A phenylalanine on one helix of the target, a spore coat protein from an unclassified Bacillus, meets both the first strand and the second helix of an 83-residue minibinder. That strand also pairs with a target strand through backbone hydrogen bonds. Every structure and binding outcome here is computed, not measured.

Target sequence: MYPSYPNDQSYPLYPGYSRGQGRGPQLYRSEYAPIDISLFSSSVHTFQLLMQQSRILLERLRDPAFEKQLMGFAQQGKQSEVDLLIRAIGLQVPVKTTFTPSEIIFSLRDSVSECCILTFAIRWGN

Starting binder: DKEKEKKNKSFTLYMYVDKDDDNKYYLEEVSIRFGDIELRKEYRGKEKKENFDFTKVWDEATEEADEAMKEMKEKLKEKKKKQ

The predicted pose of the binder on its target:
């Protein structure tokens, strides 16, 4: 193989870079594509809808019976039953639901827009 | 439009919330990403606060997301390059 990288021609990335001049969250010189401010501005409306819809979803999760049913199906790996419960909430946007042993993750997306995903994760069992 | 353009210009909003056994929710992180810019706010651990009302926790998360979106808009307008 090869040794490690310090003698590579590439520059190492960063370990101590954050203490430099920057401030706040800068990023990193990666050149971002020219940002389409109008796309971002129109996306704000979409995100507000997605946040409103996710609030409805969370309110249903406050119902202990619904939560138990949902978590039971998720822990049994019954994706179709989970999807049916989520669809029965009647949100105005599609919801993709995935789950791991310790969290459930919802991804909400406007039915028309391809720009914007709200991912919302709840970890349980703390 | 085109598939490539979609890959380059997606917005992702993450909200990460812990739920405890008492049905109380604690906001852990809000972040927004567009292209290669990410603005992220993490809350100091799971500091338990008087925000045990789920609606109030969600309202706080929404406000943080709105503030992050405003900040992202300003950064996009500035085009500020470090250096």

Each variant mutates the template, the best binder so far, and is compared with it.

Variant 1 changes Leu13 to Asp and Met15 to Phe. Both sit in the pairing strand, Leu13 against target Phe47, Met51 and Leu118, and Met15 against target Phe120. The pair is expected to hurt binding. No reliable pose emerges; burying a charge among hydrophobic residues is a plausible cause.

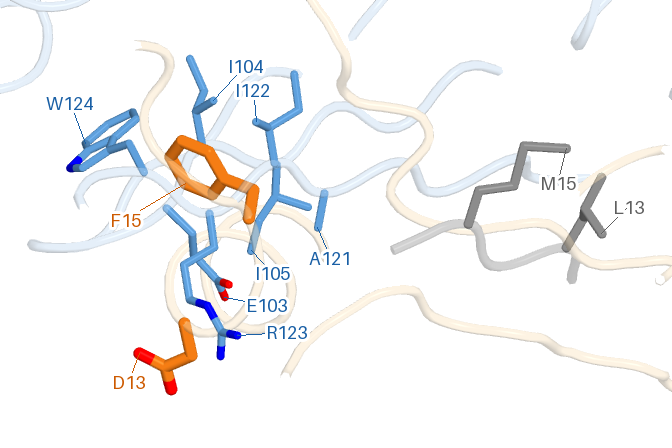
Leu13 to Asp and Met15 to Phe, overlaid on the template's pose near target Ala121 to Trp124, with old side chains gray, new ones orange and target residues blue. Only one of the repeated predictions is pictured each time, with dashes for its possible hydrogen bonds; the description keeps to bonds found in a majority of the models.

Variant 2 changes Lys6 to Gln and Phe34 to Tyr. Lys6 forms a salt bridge with target Glu114, and Phe34 rests on target Leu39. Predicted binding is about level. Gln6 grazes target Leu39 and Tyr34 meets target Phe40, suggesting that the bridge is dispensable or offset in the shifted pose.

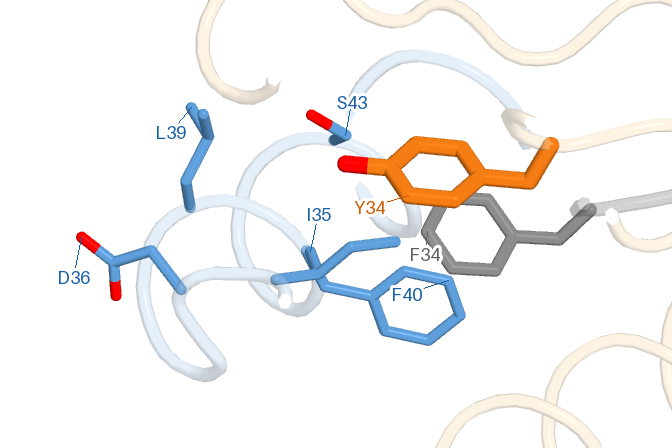
Phe34 to Tyr, beside target Leu39 and Phe40.

Variant 3 makes Thr12 to Ile and Leu13 to Gly. Thr12 brushes target Phe47 and Ile117, beside the hydrophobic patch under Leu13. The prediction hardly moves. Gly13 loses the packing but keeps its backbone bonds to target Ile117 and Thr119, which may matter more here.

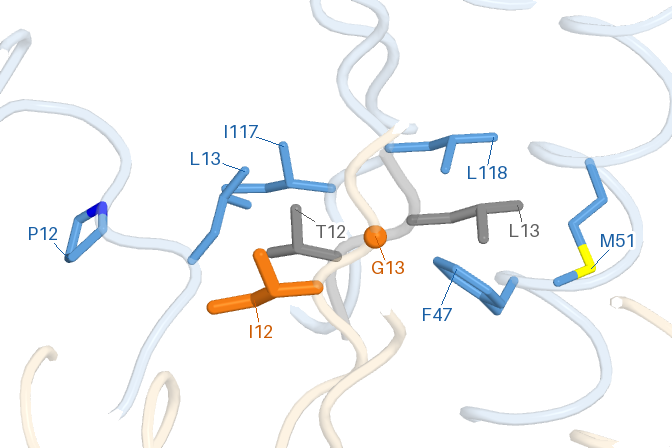
Thr12 to Ile and Leu13 to Gly, near target Phe47, Ile117 and Leu118.

Variant 4 combines Lys6 to Ala with Asp18 to Pro, replacing the salt-bridge partners of target Glu114 and Arg123. It comes out behind in the prediction, with no dependable pose. Proline lacks an amide hydrogen and may distort the pairing strand.

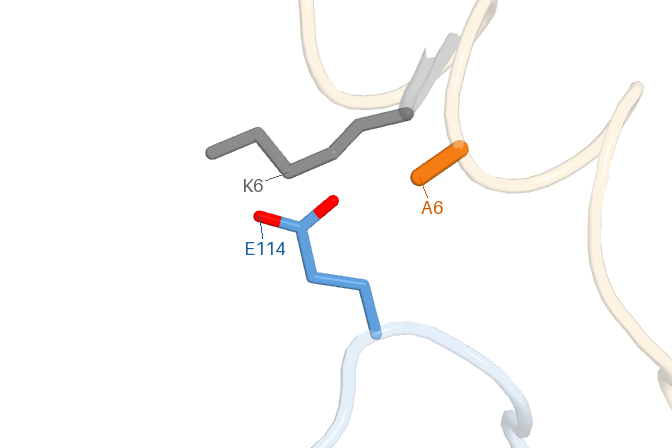
Lys6 to Ala, beside target Glu114.

Variant 5 changes Lys46 to Tyr, in a loop without lasting target contact, and Lys77 to Arg, where the second helix skims target Ile37. It is a poorer predicted binder. Its placement is uncertain, and the contacts offer no explanation.

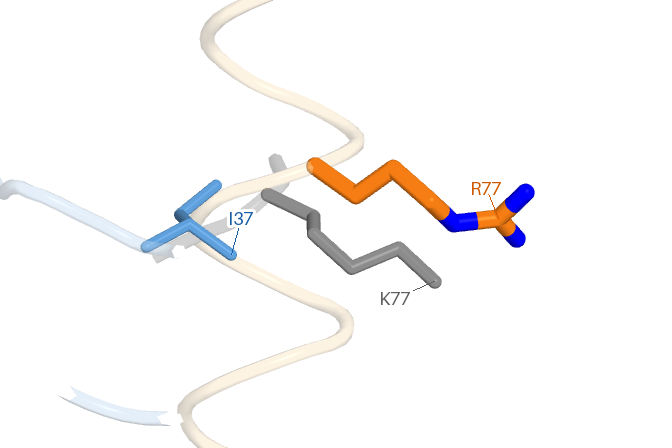
Lys77 to Arg, overlaid on the template's pose near target Ile37.

Variant 6 changes Gly35 to Ser, in a loop off the interface, and Lys79 to Leu, where the lysine grazes target Tyr32. The pair is expected to help and becomes the template. Leu79 only brushes target Ile35, but binder Lys80 and Gln83 now settle on that residue, and Lys73 hydrogen-bonds to target Ser41. The gain may come from reseating the helix end.

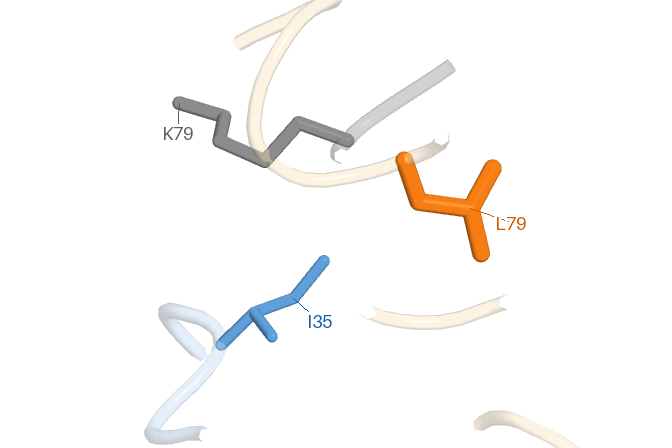
Lys79 to Leu near target Ile35, with the old binder overlaid on the new pose.

Variant 7 makes Glu3 to Arg, which has no steady partner, and Leu79 to Ile, next to target Ile35. This is expected to reduce affinity. Binder Lys80 and Gln83 lose their packing on that isoleucine, perhaps because a beta-branched residue suits the helix less well.

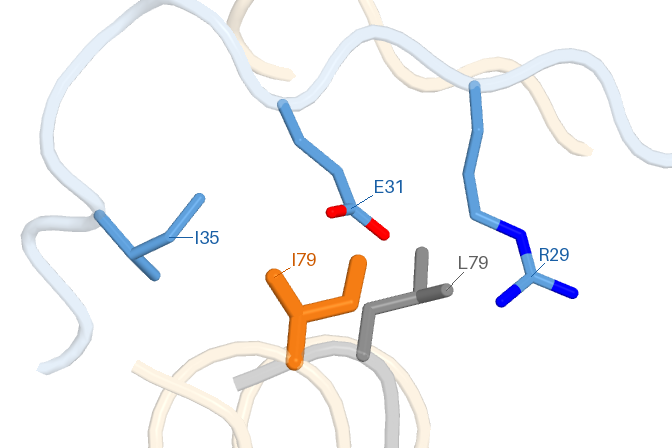
Leu79 to Ile, near target Glu31 and Ile35.

Variant 8 changes Tyr16 to Asp and Arg33 to Glu. Tyr16 lies on target Ala121 and Arg123, hydrogen-bonding to the latter, while Arg33 skims target Tyr14. The variant falls far behind in the prediction and has no trustworthy pose. Lost aromatic packing and added negative charge could both contribute.

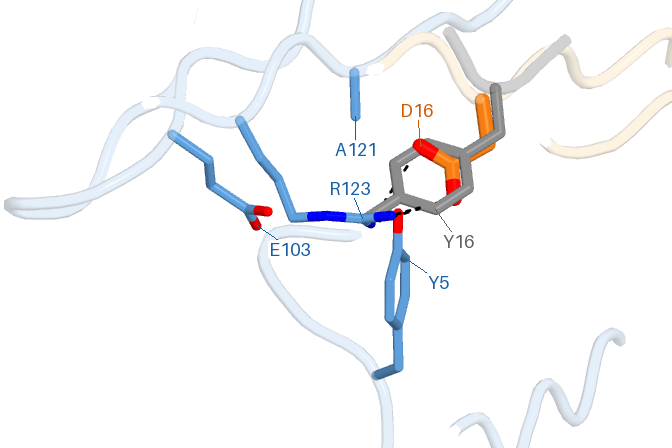
Tyr16 to Asp, near target Glu103, Ala121 and Arg123.

Variant 9 changes Asp18 to Ile and Ile37 to Val. Asp18 is salt-bridged to target Arg123; binder Ile37 has no steady target contact. This is a far better predicted binder, and both mutations enter the template. Ile18 lies against target Arg123, Tyr16 hydrogen-bonds to target Glu103, and Lys19 reaches target Trp124. Isoleucine's preference for strands may steady the pairing, though neither mutation is tested alone.

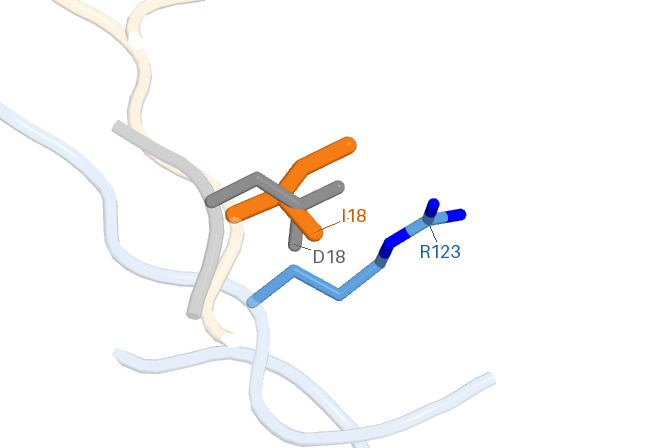
Asp18 to Ile, beside target Arg123.

Variant 10 makes Leu13 to Ile, on the hydrophobic patch, and Thr55 to Leu, where threonine lightly touches target Arg55, Glu59 and Arg62. Expected affinity is essentially unchanged. Ile13 gives up target Met51 while Leu55 packs against target Leu58, Glu59 and Arg62, possibly an even trade.

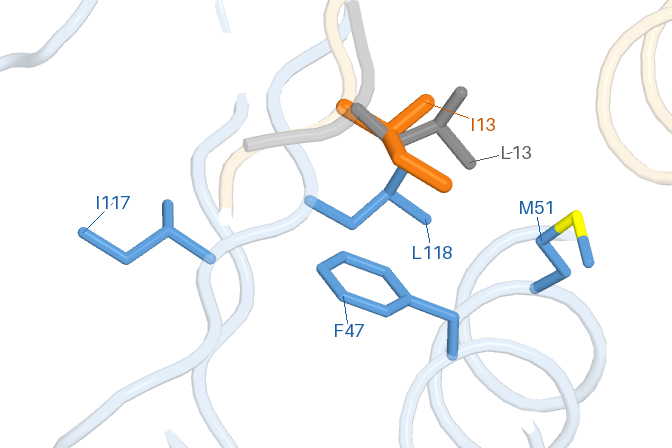
Leu13 to Ile, among target Phe47, Met51 and Leu118.

Variant 11 pairs Leu13 to Ile with Lys19 to Phe. Lys19 bridges to target Glu67, rests on Trp124 and makes backbone bonds to Arg123 and Gly125. The combination is expected to hurt greatly. Phe19 meets target Ile122, but the salt bridge and several backbone bonds along the strand disappear. Since variant 10 tolerates Ile13, the lost lysine is the likelier cause.

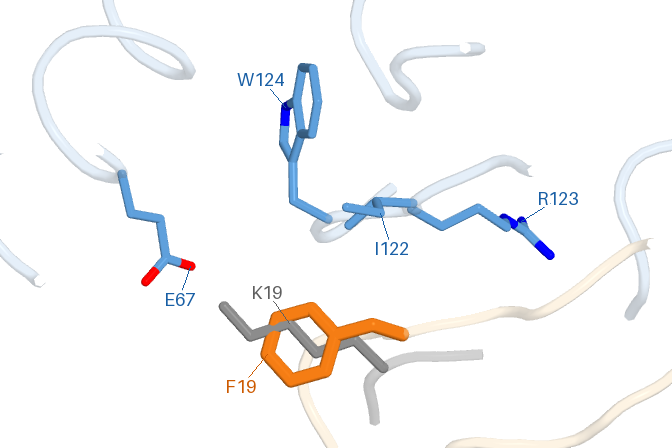
Lys19 to Phe, near target Glu67, Ile122 and Trp124.

Variant 12 changes Tyr14 to Asp and Arg33 to Glu. Binder Tyr14 covers target Leu13, Thr119 and Ala121, and Arg33 leans on the target's own Tyr14. The result is a far poorer predicted binder. Asp14 hydrogen-bonds to target Thr119 and Glu33 loses contact, so a polar bond seems a poor substitute for the packing.

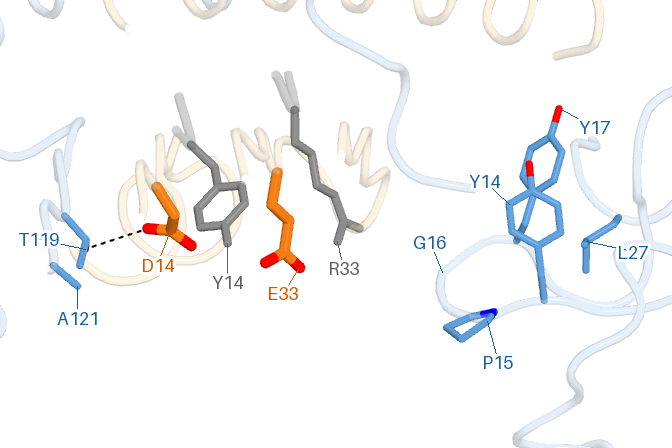
Tyr14 to Asp and Arg33 to Glu, near target Tyr14, Thr119 and Ala121.

Variant 13 pairs Leu13 to Ile, on the hydrophobic patch, with Val17 to Ile, whose backbone bonds to target Ala121 and Arg123. It comes out ahead in the prediction and becomes the template. Both isoleucines keep the strand pairing, while Met15 gains packing on target Phe120, Thr55 on target Arg55, and Trp58 on target Met51. The shifted fit may explain the gain, even though Ile18 leaves target Arg123.

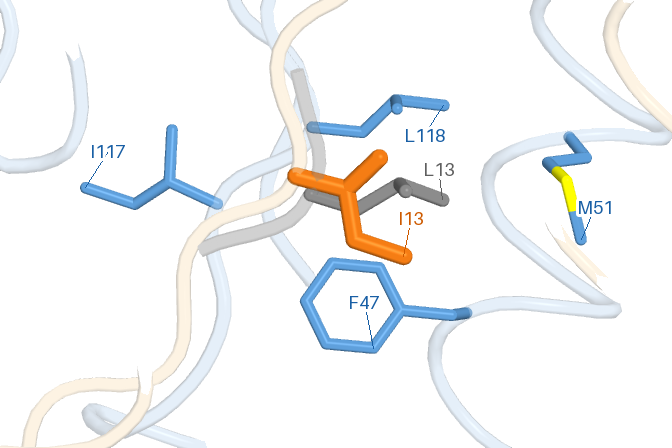
Leu13 to Ile, beside target Phe47, Met51 and Leu118.

Variant 14 makes Tyr14 to Trp and Met15 to Ser. The tyrosine touches target Tyr14, Thr119 and Ala121, and the methionine target Leu118 and Phe120. This is expected to reduce affinity sharply. Trp14 trades target Ala121 for Pro15, and Ser15 keeps its backbone bonds but loses target Leu118. Serine probably fills this hydrophobic space poorly, though the larger ring may share the blame.

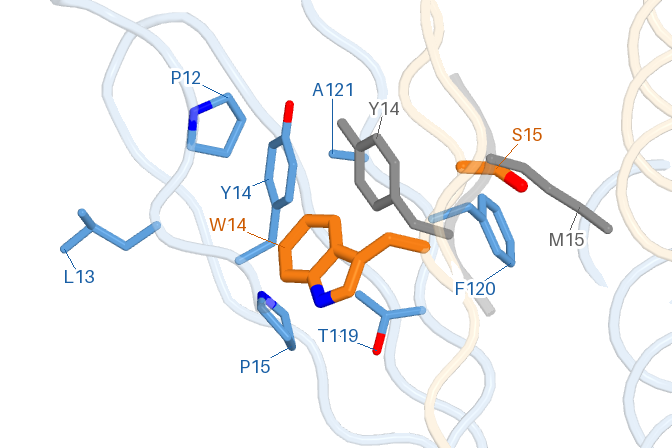
Tyr14 to Trp and Met15 to Ser, near target Pro15, Thr119 and Phe120.

Variant 15 changes Thr55 to Leu and Trp58 to Phe. Thr55 contacts target Arg55, Glu59 and Arg62; Trp58 spans the target helix from Met51 to Leu58 and reaches Leu118 and Phe120. The prediction is roughly a tie. Phe58 loses target Met51 and Leu118, but binder Met15 moves onto Met51, which may compensate.

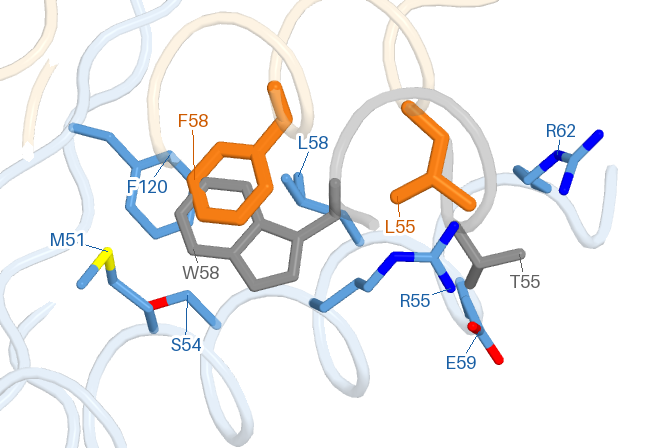
Thr55 to Leu and Trp58 to Phe, along target Met51, Arg55, Leu58 and Arg62.

Variant 16 combines Thr12 to Gly with Lys19 to Phe, replacing residues that engage target Ile117 and Glu67 respectively. It comes out far behind in the prediction. Gly12 only grazes its neighbors, and Phe19 keeps target Trp124 but loses the salt bridge and the bond to target Gly125. Glycine may also loosen the strand.

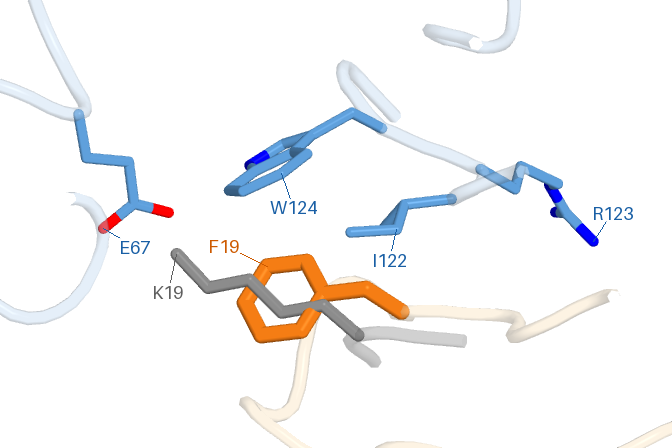
Lys19 to Phe, beside target Glu67, Arg123 and Trp124.

Variant 17 combines Phe11 to Arg with Lys19 to Phe. Phe11 nestles against target Phe40, Ser43 and Phe47, at the opposite end of the strand from the lysine's bridge. Predicted binding is much poorer. Arg11 hydrogen-bonds to target Ser43 but loses target Phe40 and the backbone bond to Cys115. Phe19 again cannot form the bridge, so the arginine's own cost is unclear.

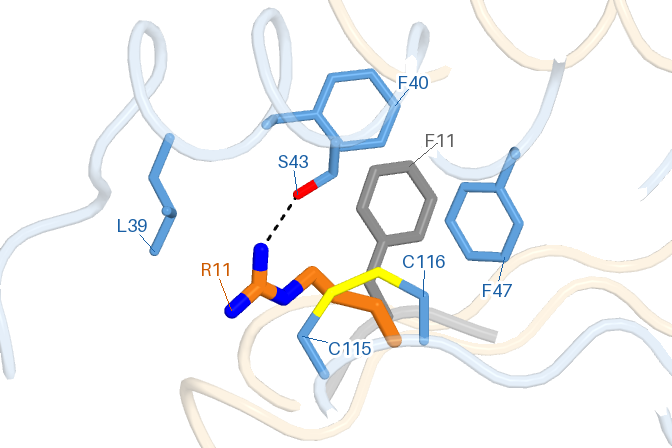
Phe11 to Arg, among target Phe40, Ser43 and Phe47.

Variant 18 changes Phe34 to Asn and Thr62 to Val. Phe34 covers target Asp36, Leu39 and Phe40, and Thr62 touches target Met51. The pair is expected to hurt considerably. Val62 keeps its contact while Asn34 holds none, pointing to the lost ring, which the tolerated tyrosine of variant 2 retains.

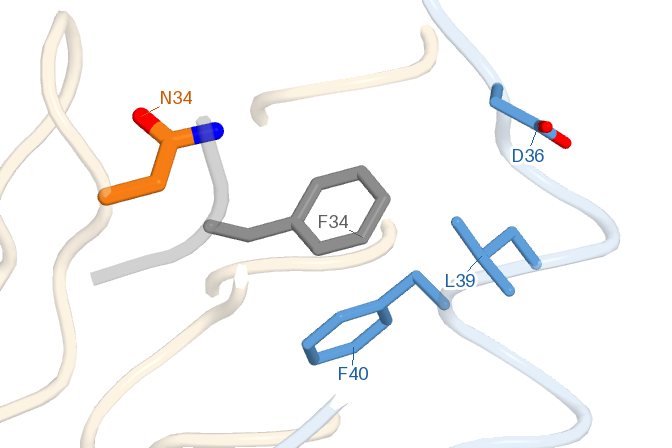
Phe34 to Asn, near target Asp36, Leu39 and Phe40.

The best design is variant 13, a far better predicted binder than the start, with a confidently modeled interface. It carries Leu13 to Ile, Val17 to Ile, Asp18 to Ile, Gly35 to Ser, Ile37 to Val and Lys79 to Leu.

Final binder: DKEKEKKNKSFTIYMYIIKDDDNKYYLEEVSIRFSDVELRKEYRGKEKKENFDFTKVWDEATEEADEAMKEMKEKLKELKKKQ

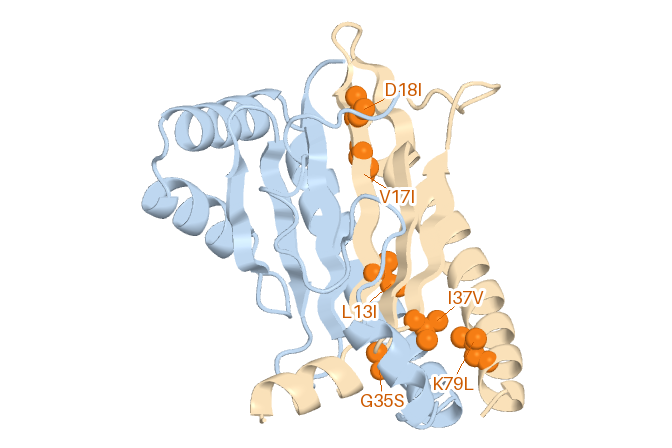
The final complex, with the target pale blue, the binder pale orange and side chains that differ from the start as orange spheres.

The predictions favor a binder strand, residues 11 to 19, paired with the target from Cys115 to Gly125. Along it they favor aromatics at 11, 14 and 16, methionine at 15, isoleucines at 17 and 18, and a lysine at 19 facing target Glu67. Position 13 accepts leucine, isoleucine or even glycine. Elsewhere they favor an aromatic at 34 against target Phe40, another at 58 against target Leu58 and Phe120, and a helix end seated on target Ile35.

They disfavor aspartate at 13, 14 or 16, proline in the strand, phenylalanine at 19, and small polar residues at 15 or 34. Because the mutations come in pairs, each single-position preference remains an inference.